User: The target is a bacterial thioredoxin-like fold domain-containing protein.

Target sequence: MKIIVVGPDDPFQKRLVQNVLDALHELQLECQLDVIHEMKDVLQFEARQLLLTPALIVDNHILCEGHIWNKKHIKHFLRHACGKNAA

Starting minibinder: MSELEVRIILTQAAREFVRDNFDEFVKEGKTKEEIEKPFRKYQKKVLKEIGAKYSEEIANILVKKVIKLFKFMKEFAEEENN

Modelled complex:
């Protein structure tokens, strides 16, 4: 499972990253997490996909864009997306 | 101005529109039409300011995303308050 958090390096992006990290920690999941905040890369997502940043993408599916999912909602999704309970 | 630059600007404008209007539109229970009308006006204003042509295709994609985002954010806010 690959998780991407994409957006300008601002407080909104940082909050979403932290919520994802906290969710992964509490579920004891080891996933590939890519944080994309270099503006050249962010602008490419905005141009090509009309992506509203900050965005959370899991296995090439945009789960949220333009809004920050809280830790609880992220955990709920990750438990179902993995197809197994972490413990 | 290239199409890619216009897409970036409109995408960023959509994000700003949602952030600036979330409280008002969610708390007042705005309908899809009550969100869409002012957002389309805002898109046209932004395009006029940058001298770019209106693209109904791009505008419609972003309208759909903005409407979906307000619906999602309203549901999220209700979950946090419950």
């Amino acid at each position: 499972m690959k998780i991407i958090v994409v957006g300008p390096d601002d407080p909104f992006q940082k909050r979403l990253v932290q919520n994802v990290l906290d969710a992964l920690h509490e579920l004891q999941l080891e996933c590939q997490l890519d944080v994309i905040h270099e503006m050249k890369d962010v602008l490419q997502f905005e141009a090509r996909q009309l992506l509203l940043t900050p965005a959370l993408i899991v296995d090439n599916h945009i789960l949220c864009e333009g809004h920050i999912w809280n830790k609880k909602h992220i955990k709920h999704f990750l438990r179902h997306a993995c197809g197994k309970n972490a413990a | 101005m290239s199409e890619l630059e216009v897409r970036i600007i409109l995408t960023q404008a959509a994000r700003e529109f949602v952030r600036d209007n979330f409280d008002e539109f969610v708390k007042e229970g705005k309908t899809k039409e009550e969100i869409e009308k002012p957002f389309r006006k805002y898109q046209k204003k932004v395009l006029k300011e940058i001298g770019a042509k209106y693209s109904e295709e791009i505008a419609n994609i972003l309208v759909k995303k903005v409407i979906k985002l307000f619906k999602f954010m309203k549901e999220f806010a209700e979950e946090e308050n419950n």

Reply: All structures and outcomes here are computed, with effects judged from interface scores rather than experiments.

User: What does Thr11Asp+Arg15Leu+Leu62Ala do to the binder?

Reply: It is predicted to impair binding severely, leaving no reliable complex. In the starting design, Thr11 and Leu62 touch target Leu50, while Arg15 forms a salt bridge with target Glu46. Placing an acid near Glu46, removing the positive charge and shrinking a hydrophobic contact could each contribute.

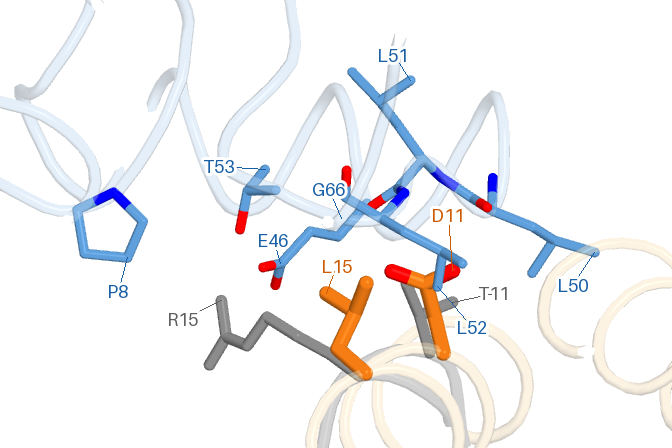
Thr11Asp and Arg15Leu overlaid on the earlier pose near target Glu46 and Leu50 to Thr53, with old side chains gray, new ones orange and target residues blue. Here and below, any dashes link polar atoms that lie close in one sampled model; the text follows the consensus of the predictions, so the two can differ.

User: What about Phe72Glu, in helix 3?

Reply: This is expected to enhance affinity and becomes the best design so far. Phe72 lay against target His67 and Trp69, whereas glutamate only grazes Trp69. The binder's Arg15 salt bridge also disappears, so the contacts do not explain the gain.

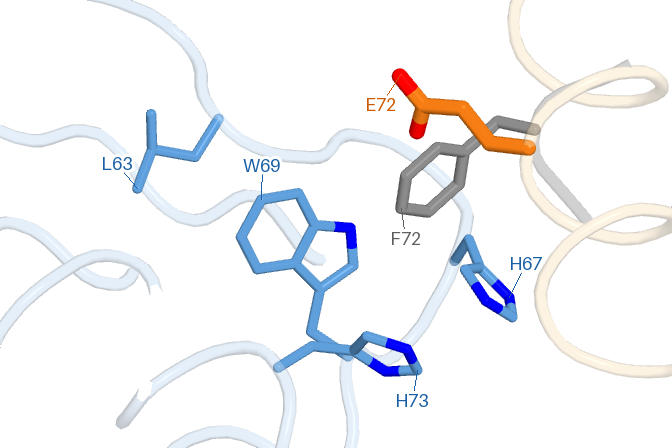
Phe72Glu beside target His67 and Trp69.

User: Next comes Leu62Phe.

Reply: It is far inferior by the score, with no dependable binding pose. The binder's Leu62 joins Ile58 and Ile61 against target Leu50. Phenylalanine is also hydrophobic, so its larger, rigid ring may simply not fit.

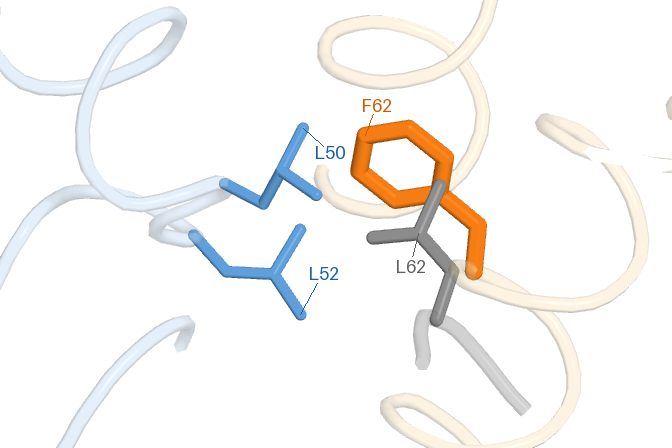
Leu62Phe near target Leu50 and Leu52.

User: How does Arg19His fare?

Reply: It is predicted to improve binding and is carried forward. Arg19, in helix 1, only brushed target Phe12. The shorter histidine hydrogen-bonds to the backbone of target Gly66, plausibly replacing a loose contact with a well-placed one.

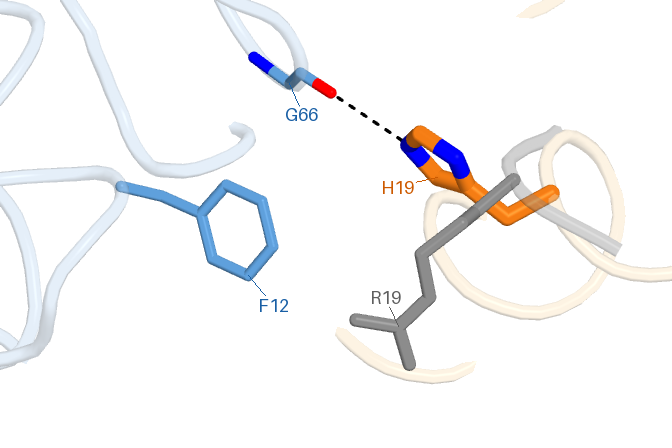
Arg19His with target Phe12 and Gly66.

User: And Arg7Ala+Met73Asn+Phe76Tyr?

Reply: Expected affinity falls sharply, and the binder cannot be placed with confidence. Arg7 hydrogen-bonded to the backbone of target Ala47 and Arg48, which an alanine side chain cannot do. Met73 and Phe76, both made more polar here, rested against target His67. The individual effects cannot be separated.

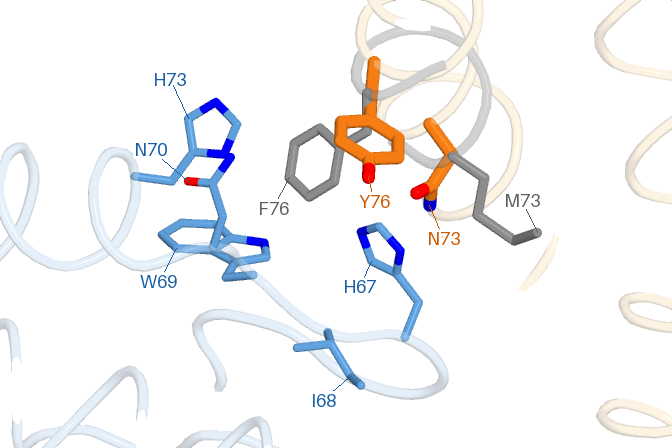
Phe76Tyr and Met73Asn overlaid on the earlier pose near target His67, Trp69 and His73.

User: What happens with Gln12Leu+Lys65His+Phe76Leu?

Reply: This is predicted to impair binding greatly, and no trustworthy pose emerges. The binder's Gln12 hydrogen-bonded to target Glu46, and Phe76 touched target His67, Trp69 and His73. Its Lys65 bonded to the backbone of target Leu50 and formed a salt bridge with target Glu65. Histidine, shorter and usually neutral, may struggle to do both, though any of these mutations could matter.

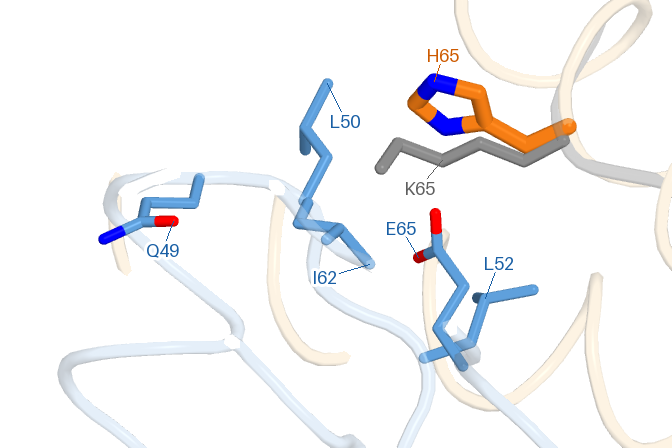
Lys65His overlaid on the earlier pose near target Leu50, Leu52 and Glu65.

User: How about Gln12His+Arg15Lys+Phe70Tyr?

Reply: The combination is superior by the score, and all three mutations enter the best design so far. His12 keeps the hydrogen bond to target Glu46 and also rests against it, while Thr11 loses touch with that residue. Lys15 retains arginine's bond to the backbone of target Thr53, gives up the side-chain bond and gains contact with target Gly66. Binder position 70 makes no steady contact before or after. A closer fit along helix 1 is plausible, but no single mutation can be credited.

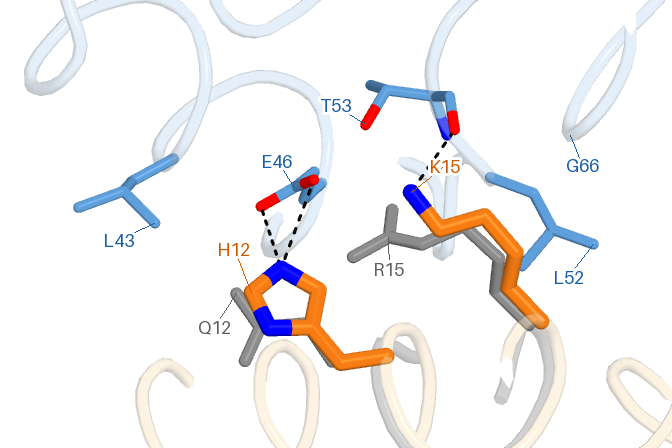
Arg15Lys and Gln12His near target Glu46, Thr53 and Gly66.

User: What does Ile8Tyr do?

Reply: Predicted binding is essentially unchanged, so Ile8 stays. Tyrosine keeps the contact with target Leu43 and trades target Ala47 for Glu46. The binder's Thr11 gains a hydrogen bond to the Glu46 backbone, but its Leu62 leaves target Leu50, so gains and losses may cancel.

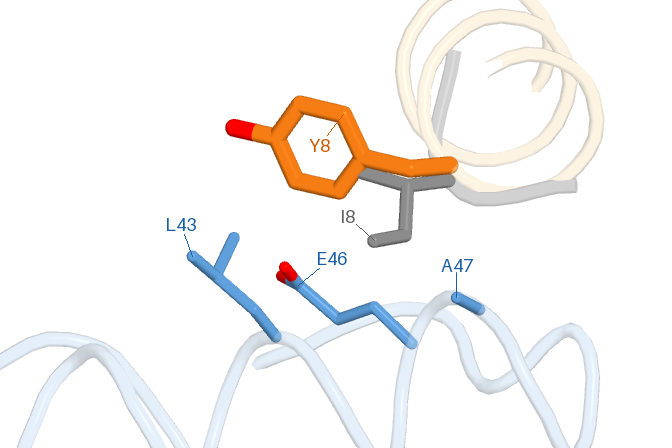
Ile8Tyr beside target Leu43, Glu46 and Ala47.

User: And Met73Val?

Reply: It is expected to reduce affinity. Valine still touches target His67, but contacts shift along the binder's helix 1: Lys15 gains a salt bridge with target Glu46, while it and His19 both lose target Gly66. The longer methionine may hold the binder in a better position.

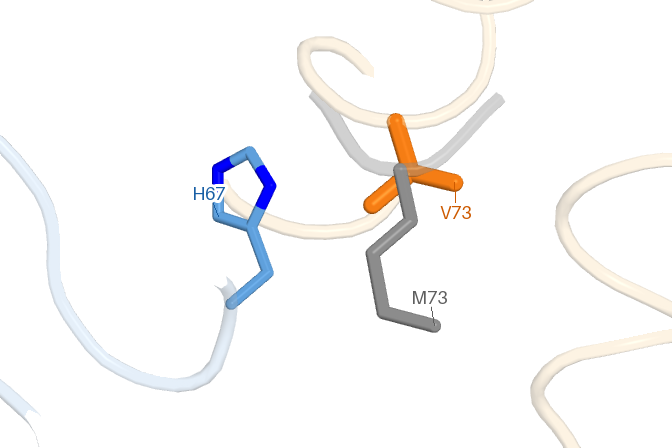
Met73Val next to target His67.

User: What is the effect of Arg7Ile?

Reply: It is predicted to impair binding greatly. Isoleucine preserves the contacts with target Ala47 and Leu50 but cannot hydrogen-bond to the backbone of Ala47 and Arg48. Those carbonyls lie at the end of a target helix, where a positive hydrogen-bond donor is well suited. This suggests that arginine's polar tip matters, and it could partly explain the round containing Arg7Ala.

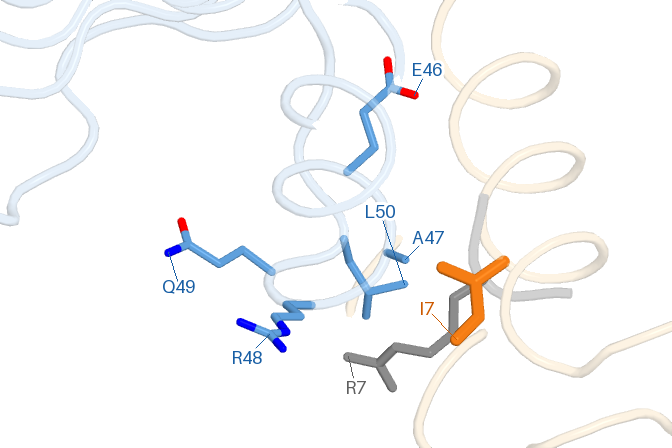
Arg7Ile near target Ala47, Arg48 and Leu50.

User: How does Ile8Met compare?

Reply: It is inferior by the score. Methionine touches target Leu43 but loses Ala47. Tyrosine lost Ala47 too, yet made other contacts, so the cost here probably reflects a loss with nothing to offset it.

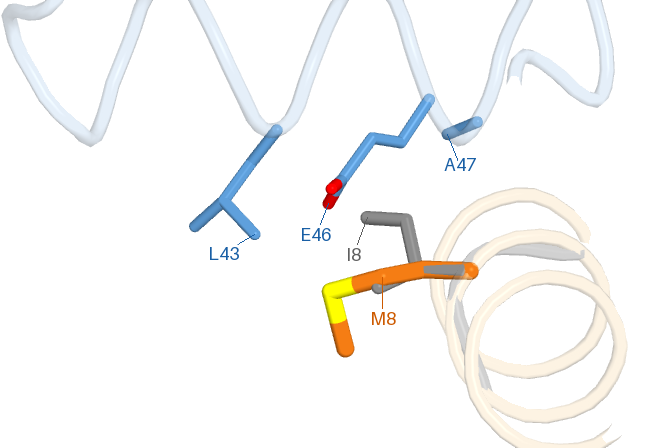
Ile8Met with target Leu43, Glu46 and Ala47.

User: What about Phe76Leu alone?

Reply: Expected affinity is about the same, and Phe76 is retained. Leucine keeps target His73 but loses His67 and Trp69. The binder's Glu72 also loses a hydrogen bond that it makes to Trp69 in the best design so far. The ring appears dispensable, which points toward Gln12Leu or Lys65His in the earlier combination, although the background differed.

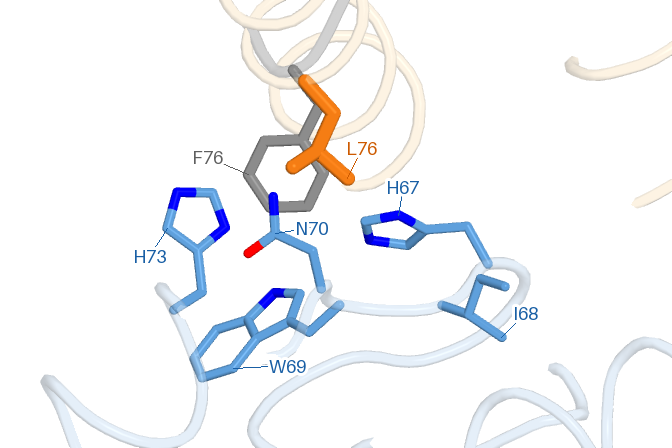
Phe76Leu near target His67, Trp69 and His73.

User: Next is Leu4Tyr+Leu62Pro+Leu69Gln.

Reply: The result is far inferior by the score, without a credible complex. The binder's Leu4 touched target Ala47, Leu62 met Leu50, and Leu69 covered Gly66 and His67. Proline is a likely contributor because it disrupts helical hydrogen bonding, but the bulkier tyrosine and polar glutamine could also hurt.

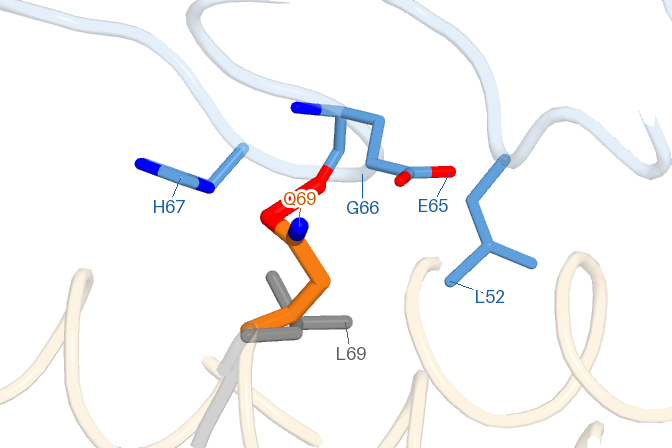
Leu69Gln near target Leu52, Gly66 and His67.

User: What does Thr11Ile change?

Reply: It is expected to reduce affinity. Threonine touches target Leu51 and Leu52, whereas isoleucine loses Leu51 and adds Glu46 and Leu50. Meanwhile, the binder's Arg7 loses its bond to the target Arg48 backbone, and His12 no longer rests against Glu46. The extra bulk may displace useful neighbors.

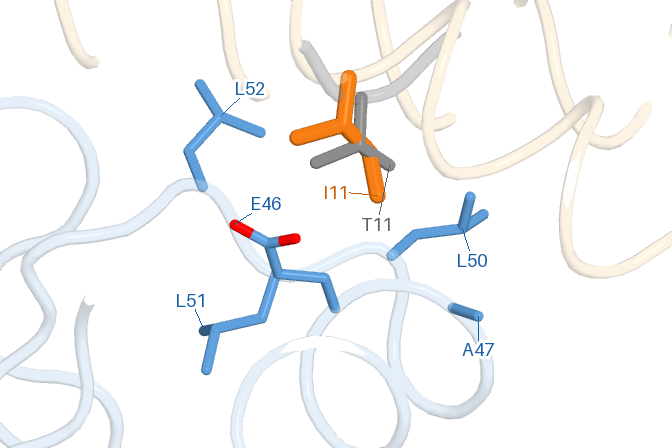
Thr11Ile among target Glu46, Leu50, Leu51 and Leu52.

User: And His12Asn+Leu62Met+Leu69Pro?

Reply: This is predicted to impair binding drastically, with no reliable placement on the target. Asparagine may fall short of target Glu46, which His12 reached, and methionine alters the fit against target Leu50. Proline could distort the binder's helix 3 where Leu69 met target Gly66 and His67. No one cause is isolated.

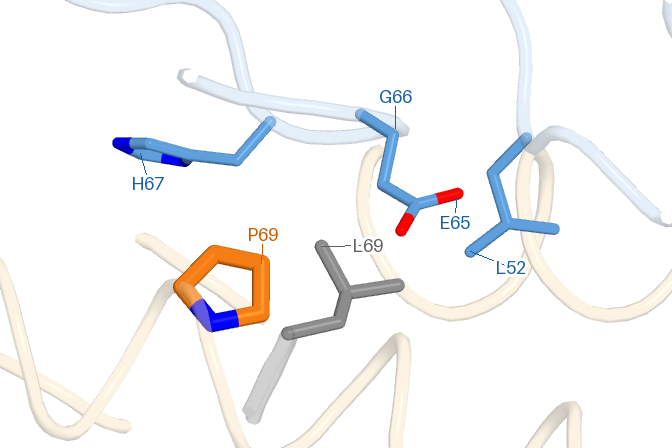
Leu69Pro near target Leu52, Gly66 and His67.

User: How does Lys68Arg+Glu72Ala+Glu79Phe fare?

Reply: It is inferior by the score. The binder's Lys68 only skimmed target Ile62 and Leu63, and arginine gains a salt bridge with target Glu65. However, Ala72 loses glutamate's hydrogen bonds to target His67 and Trp69, and Phe79 loses the bond to target His73. These losses probably outweigh the new bridge.

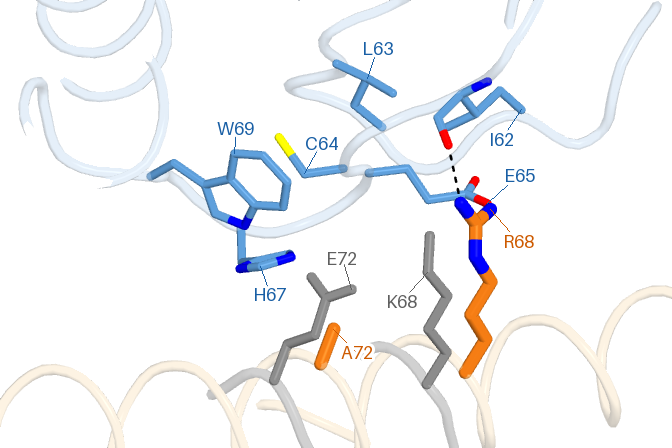
Glu72Ala and Lys68Arg near target Glu65, His67 and Trp69.

User: Which design is best overall, and what does this target want?

Reply: The best carries Gln12His+Arg15Lys+Arg19His+Phe70Tyr+Phe72Glu. It is far superior to the start by the score, with a confidently predicted interface.

Final sequence: MSELEVRIILTHAAKEFVHDNFDEFVKEGKTKEEIEKPFRKYQKKVLKEIGAKYSEEIANILVKKVIKLYKEMKEFAEEENN

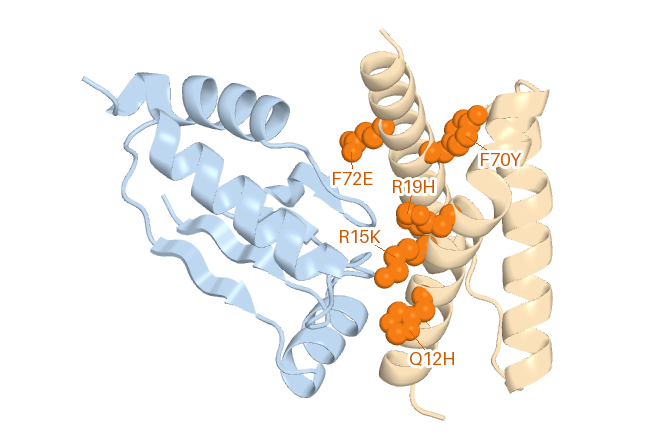
The whole final complex, with the target pale blue, the binder pale orange and side chains that differ from the start as orange spheres.

The predictions favor a snug hydrophobic cluster around target Leu50, supplied by binder Ile58, Ile61 and Leu62. Every variant replacing Leu62 loses a reliable pose, although only phenylalanine is tested alone. Binder Lys65 links this patch to target Glu65.

On helix 1, they favor Arg7 for bonding to the backbone of target Ala47 and Arg48, isoleucine or tyrosine at position 8 against target Leu43, and a small residue like Thr11 beside target Leu51 and Leu52. Polar side chains follow: His12 toward target Glu46, Lys15 toward Thr53 and His19 toward Gly66, with only His19 supported by a single mutation.

On helix 3, they favor keeping Leu69 and the long Met73 against target His67, with hydrogen-bonding glutamates at 72 and, less certainly, 79 facing target His67, Trp69 and His73. Binder position 76 accepts phenylalanine or leucine.

The predictions argue against removing Arg7's polar tip, adding bulk at binder positions 11 or 62, placing methionine at 8 or valine at 73 and, probably, putting proline in helix 3.